# Side-chain replacements in a minibinder against a Desulfovibrio NUDIX hydrolase

The target was a NUDIX hydrolase from an unclassified Desulfovibrio.

Target sequence: MKRQVVCPHCGEPYSSYKNPTPTADVVIYSPDRGVVIISRANEPVGFALPGGFIEEGECAETAAVREMREETGLDVELTGLLGVYSRPDRDPRQHTLTVAFTGRPRNPEALCAGDDAAQAA

Starting binder sequence: SKFSIVMEKYELGPNEAMFVIPIPAYEKLEEKDYEEMKKIVKKMLRENGVTNINEIIFDEIMEMARKILEAQ

Modelled complex:
């Protein structure tokens, strides 16, 4: 909510708001293969959609595409807005609000198992 | 179980992996079958080294995937 903070330069108090941290996630879907999920062995939580923080000055759509390249190496075309997920307890580290998009890899053959079939479960 | 699920796994780094999870696109799932599918997916993730699955996040992701597939 609202809180008082102290200016580090002049020492004067001012009011500031404490808001949920915005993120952008993408459900990358291929009808023949399914949905892309990221798992991390260490903190944070080990199972999530690919995505990340929306940076200041950045639209949510831009953040979504950027994060897909960074986390998955996929060049993703966004196809729609799926929803907003903001339960206060969804992220144990902090209250996050995620904008969830749908997306398609621009080269769906990049999801083919031809290069990594040995990793199939 | 009436589901045969094979997921793909791609290593992204020493502590990070990408999974592609084949959710059945051939038929609408009744709630019983959907709950069974969720159990199988979670079991396969654990067998593939995914630990500490956040139940809220898991449920959100499965519902998102269901929304996409119901539009097929």
């Amino acid at each position: 909510m609202k809180r008082q903070v102290v200016c580090p330069h002049c020492g004067e108090p001012y009011s500031s708001y404490k808001n949920p941290t915005p993120t952008a996630d993408v459900v990358i879907y291929s009808p023949d293969r399914g949905v892309v999920i990221i798992s991390r062995a260490n903190e944070p939580v080990g199972f999530a959609l690919p995505g990340g923080f929306i940076e200041e000055g950045e639209c949510a759509e831009t953040a979504a595409v950027r994060e897909m390249r960074e986390e998955t190496g996929l060049d993703v075309e966004l196809t729609g807005l799926l929803g907003v997920y903001s339960r206060p307890d969804r992220d144990p580290r902090q209250h996050t609000l995620t904008v969830a998009f749908t997306g398609r890899p621009r080269n769906p053959e990049a999801l083919c198992a031809g290069d990594d079939a040995a990793q199939a479960a | 179980s009436k589901f045969s699920i094979v997921m793909e796994k791609y290593e992204l780094g020493p502590n990070e992996a990408m999974f592609v999870i084949p959710i059945p696109a051939y038929e609408k799932l009744e709630e019983k079958d959907y709950e069974e599918m969720k159990k199988i997916v979670k079991k396969m993730l654990r067998e593939n080294g995914v630990t500490n699955i956040n139940e809220i996040i898991f449920d959100e992701i499965m519902e998102m995937a269901r929304k996409i597939l119901e539009a097929q």

All structures were predicted, and every binding outcome was computed from their interfaces rather than measured.

## 1. M44L and L69V

M44, in the binder's first helix, had no steady target contact, while L69, in its second helix, rested against target Y29. With M44L and L69V, predicted binding was essentially unchanged, and the starting design was retained. L44 reached target A118, Q119 and A120, and the smaller V69 still met Y29. The added packing brought no evident net benefit.

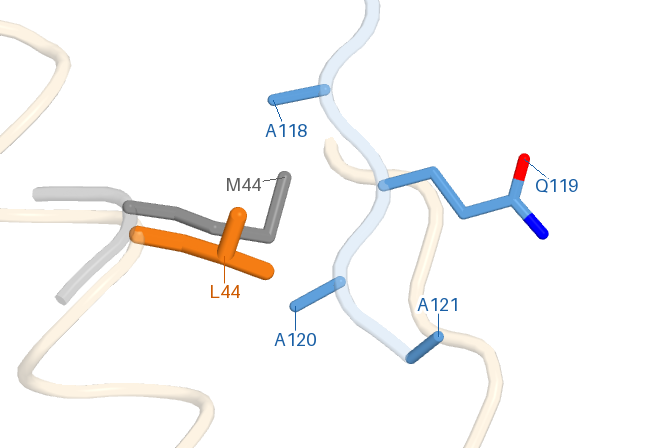
M44L beside target A118, Q119, A120 and A121, with the old side chain gray, the new one orange and target residues blue. These views use one predicted model apiece and draw its polar contacts as dashes; the text goes by what most predictions agree on, which may be fewer bonds.

## 2. A17E and P24K

Both replacements lay in the binder's second strand, where A17 formed a backbone hydrogen bond with target S39 and P24 had no stable contact. The variant was predicted to bind better and became the best design so far. E17 kept the backbone bond, K24 found no steady partner, and binder I23 now touched target Y29. Removing proline may have let the end of the strand settle, although the two replacements were not tested separately.

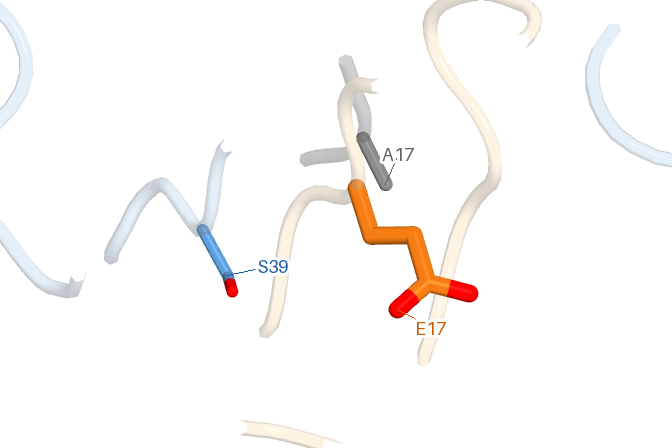
A17E with target S39.

## 3. E60D and K67R

In the second helix, binder E60 lay against target Y85 and formed a salt bridge with R90, while binder K67 touched target L82 and hydrogen-bonded to Y85. Predicted binding was far worse with E60D and K67R, so both were dropped. R67 preserved the lysine's contacts, but D60 held none, and binder N54 and I56 lost contacts with target R90 and R87, respectively. Aspartate was probably too short to support this patch.

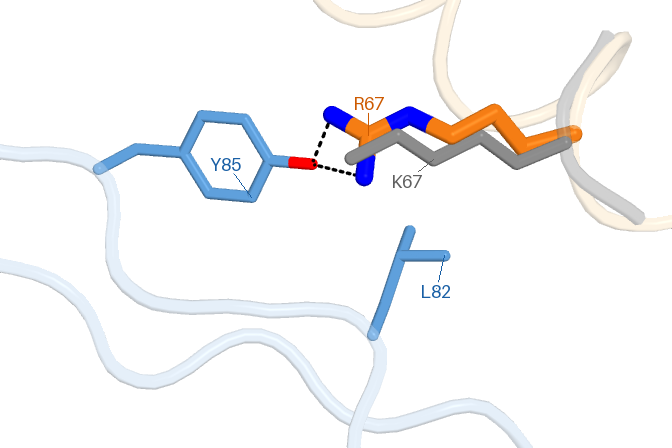
K67R with target L82 and Y85.

## 4. V20I and P22S

Binder V20, in the second strand, packed against target R33 and G34, which P22 only grazed. The variant carrying V20I and P22S was predicted to bind better, and both replacements were carried forward.

S22 hydrogen-bonded to target R33, while I20 made only faint contacts. The pose shifted and the strand pairing slid by two residues: binder E17 now paired with target A41, and binder F19 with S39. Proline lacks a backbone NH, so its removal plausibly favored the new register, though I20 may also have contributed.

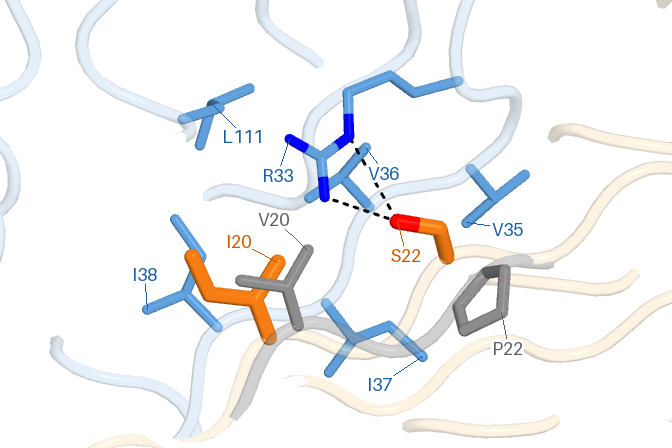
V20I and P22S with target R33, V35, V36, I37, I38 and L111, the old binder overlaid on the new pose.

## 5. E17I and E63T

Binder E17 paired through its backbone with target A41, and E63, in the second helix, brushed target Y85. Against the best design so far, the E17I and E63T variant was predicted to bind far worse and was discarded. No reliable pose emerged. The earlier contacts did not explain this, although threonine's poor fit to helices may have played a part.

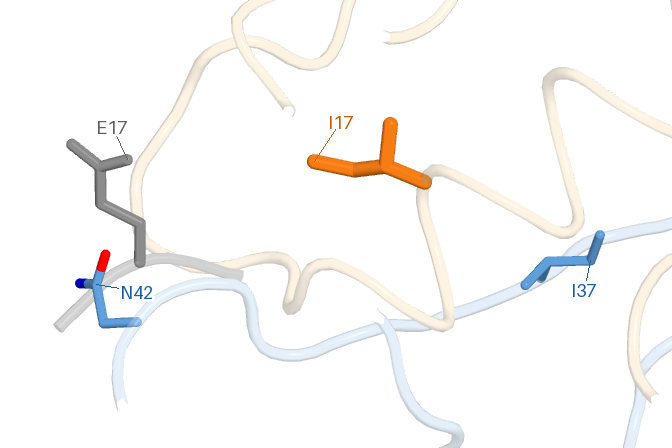
E17I near target I37 and N42, the variant overlaid on the earlier design's pose.

## 6. S22E and M64I

Binder S22 hydrogen-bonded to target R33, and M64 extended from the second helix onto target V27, L49, L82, Y85 and A100. Together, S22E and M64I were predicted to bind worse and were not kept. E22 formed a salt bridge with R33, but I64 no longer reached L49. A branched side chain may have filled this hydrophobic site less well than the long, flexible methionine.

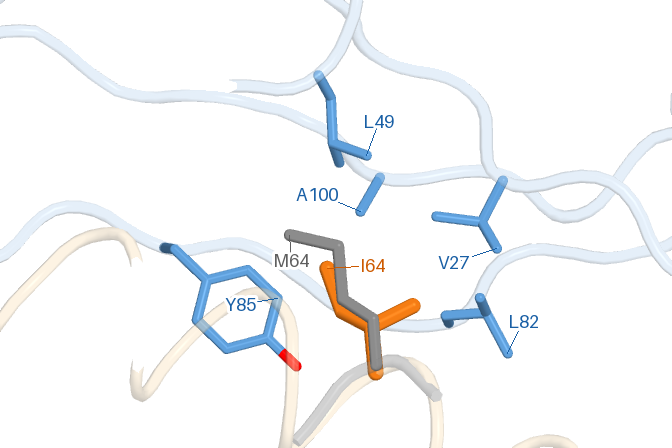
M64I among target V27, L49, L82, Y85 and A100.

## 7. K2W and I5Q

K2, in the binder's N-terminal loop, had no lasting target contact, and I5, in the first strand, lightly touched target A118, Q119 and A120. K2W and I5Q gave a variant predicted to bind far worse, which was set aside. Neither new residue engaged the target, and binder E17 and K24 lost hydrogen bonds to the backbone of target A41 and D32, respectively. A polar residue at position 5 may have disturbed the binder's own packing.

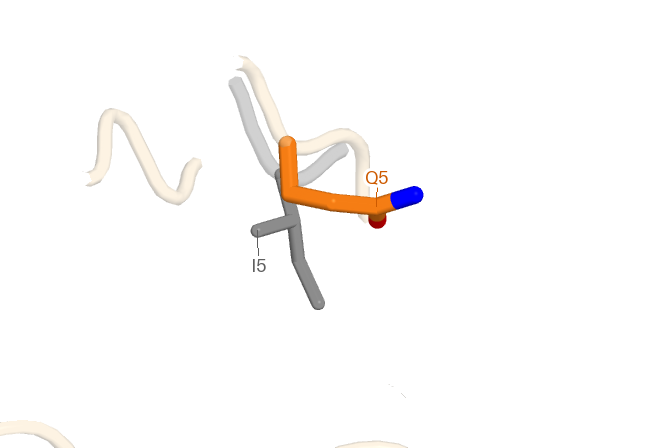
I5Q, with the old binder overlaid on the new pose and no target residue near enough to draw.

## 8. L45Y and Q72K

Binder L45, in the first helix, lay against target F47, and the C-terminal Q72 both touched and hydrogen-bonded to target Y29. With L45Y and Q72K the design was predicted to bind far worse, and neither was retained. The complex could not be modelled with confidence. Tyrosine may have crowded F47, or lysine may have been a poor substitute for the amide at Y29.

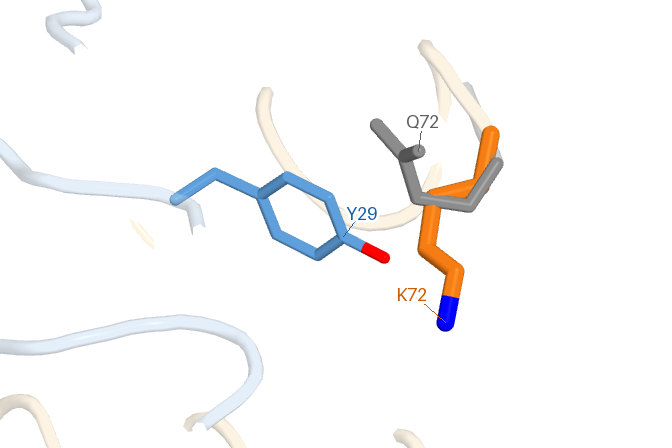
Q72K beside target Y29, the variant overlaid on the earlier design's pose.

## 9. I56F and L69K

Near opposite ends of the second helix, binder I56 contacted target R87, D89 and R90, and binder L69 now contacted target V35. The I56F and L69K variant was rejected, being predicted to bind far worse. Its placement on the target was uncertain. A bulky ring against the R87–R90 loop and a charge beside the nonpolar V35 were both plausible causes.

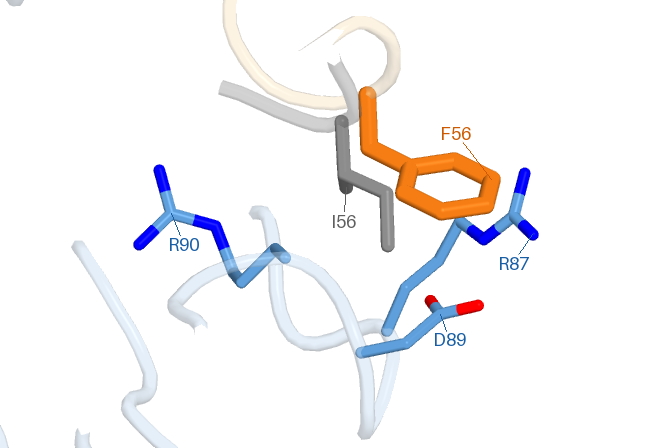
I56F with target R87, D89 and R90.

## 10. S22I and A65I

Binder S22 supplied a hydrogen bond to target R33, while A65, in the second helix, sat at the edge of contact with target V35 and I37. Predicted binding became far worse after S22I and A65I, leaving the best design so far unchanged. The binder adopted another pose, in which neither isoleucine held a contact. Isoleucine could not provide serine's side-chain hydrogen bond, and position 65 may have lacked room for it.

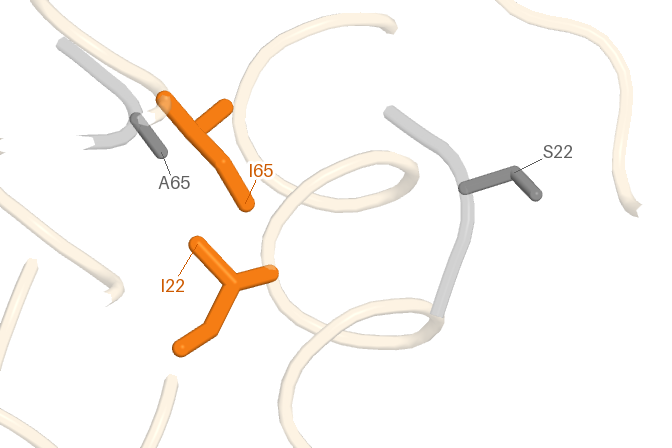
S22I and A65I, with the old binder overlaid on the new pose and no target residue near enough to draw.

## 11. Y10A and E60I

Binder Y10, in the first strand, rested on target A113, and binder E60 engaged target Y85 and R90. The variant with Y10A and E60I was predicted to bind about as well as the best design so far and was not adopted.

A10 only skimmed target G114, while I60 packed against Y85 and R87, and binder K9, L12 and G13 gained contacts. The R90 salt bridge therefore appeared dispensable, at least in this combination. Unlike aspartate, both glutamate and isoleucine maintained packing against Y85, which may have mattered more than charge.

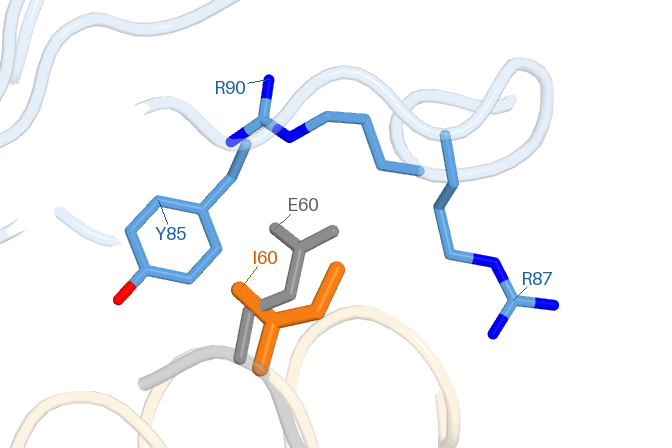
E60I with target Y85, R87 and R90.

## 12. F3W and N15R

Binder F3, in the first strand, made slight contact with target A120 and A121, and the loop residue N15 had a backbone hydrogen bond with target N42. With F3W and N15R the variant was predicted to bind better, making it the best design so far.

W3 merely grazed A120, and R15 had no steady partner. Instead, binder K9 met target A41, L12 met I38, and G13 paired with the backbone of T72. The benefit was probably indirect, but these same contacts had appeared in variant 11 without a net gain, so they did not fully explain it.

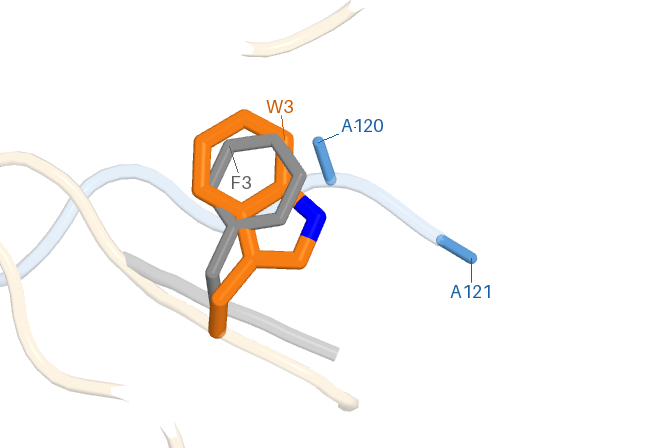
F3W near target A120 and A121.

## 13. L45F and L69F

Binder L45 and L69, one in each helix, packed against target F47 and V35, respectively. The L45F and L69F variant was predicted to bind far worse and was abandoned. It yielded no trustworthy pose. As both replacements preserved hydrophobicity, size or shape was the likelier problem. This agreed with the result for L45Y, although neither aromatic replacement at position 45 was tested alone.

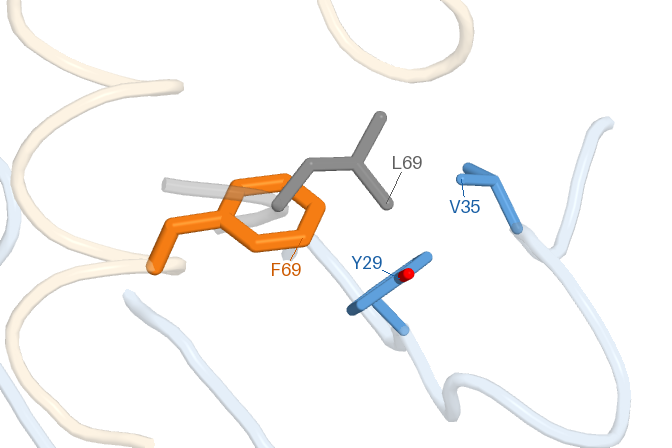
L69F near target Y29 and V35.

## 14. V6M and L12Q

Binder V6, in the first strand, lightly contacted target A117 and A118, while the loop residue L12 nestled among target I38, T72, A110 and L111. V6M and L12Q left predicted binding roughly level and were not carried forward. M6 packed against A117, and Q12 retained only A110. Binder Y10 moved onto target I38 and T72, perhaps compensating for the missing leucine.

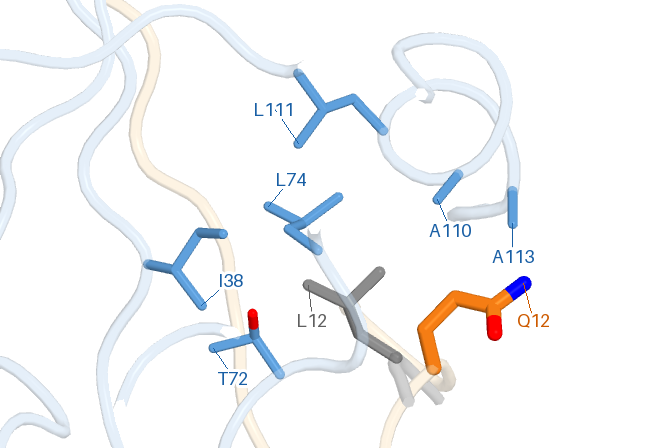
L12Q with target I38, T72, L74, A110, L111 and A113.

## 15. L12M and I61A

Binder L12 occupied the patch around target I38 and L111, and I61, in the second helix, packed against target I37, F47, A48 and L49. With L12M and I61A, predicted binding was far worse, and the variant was discarded. The pose changed, placing M12 on target F47 and leaving A61 without a steady contact. Since glutamine had been tolerated at position 12, loss of the large hydrophobic side chain at 61 was the more likely cause.

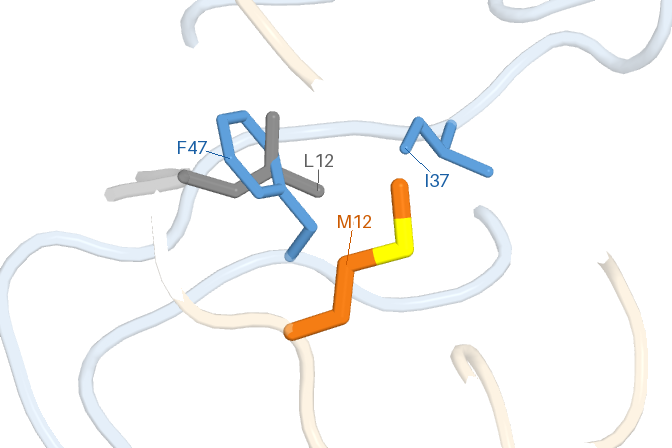
L12M with target I37 and F47, the old binder overlaid on the new pose.

## 16. I40Y and N52L

Binder I40, in the first helix, had marginal contact with target A120, as did the loop residue N52 with target V45 and G46. The variant bearing I40Y and N52L was predicted to bind far worse and was not kept. No dependable pose was obtained. Such slight contacts did not account for the loss, which may have arisen within the binder's fold.

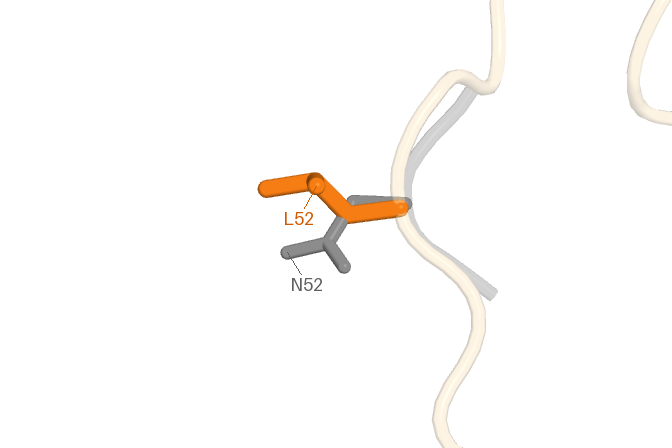
N52L, with the variant overlaid on the earlier design's pose and no target residue near enough to draw.

## Final design and preferences of the target

Variant 12 was the best overall, carrying F3W, N15R, A17E, V20I, P22S and P24K. It had a confidently modelled interface and was predicted to bind far better than the starting design.

Final binder sequence: SKWSIVMEKYELGPREEMFIISIKAYEKLEEKDYEEMKKIVKKMLRENGVTNINEIIFDEIMEMARKILEAQ

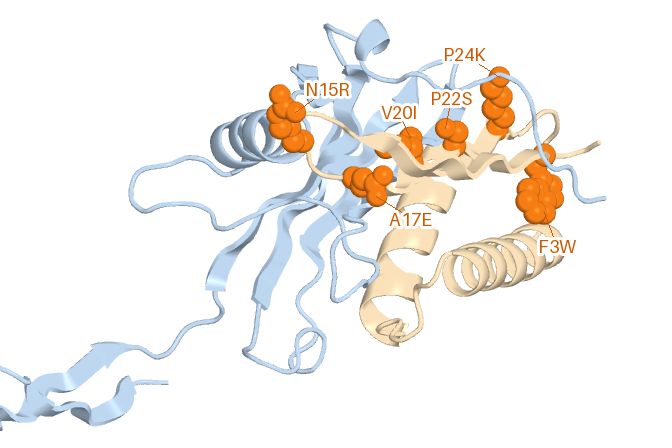
The final complex, with the target pale blue, the binder pale orange and side chains that differ from the start as orange spheres.

The predictions favored a proline-free binder strand, with the backbones of E17, F19, I21 and I23 pairing with target A41, S39, I37 and V35, and a small polar S22 beside target R33. Alongside it, the second helix covered a hydrophobic surface, using the bulky aliphatic I61 at target I37, F47 and L49, the flexible M64 at V27, L49, L82 and Y85, and I68 at V27, Y29 and T102. Binder K67 and Q72 added hydrogen bonds to target Y85 and Y29. At position 60, the models favored a side chain able to pack against Y85, whether glutamate or isoleucine.

Although every replacement was tested with a partner, the predictions favored retaining aliphatic residues at binder positions 45, 56 and 69, and avoiding aromatic rings there, a charge at 69, shorter side chains at 60 and 61, or branching at 64. They also argued for caution at positions such as 5, 40 and 52, where little target contact did not guarantee that a replacement would be tolerated.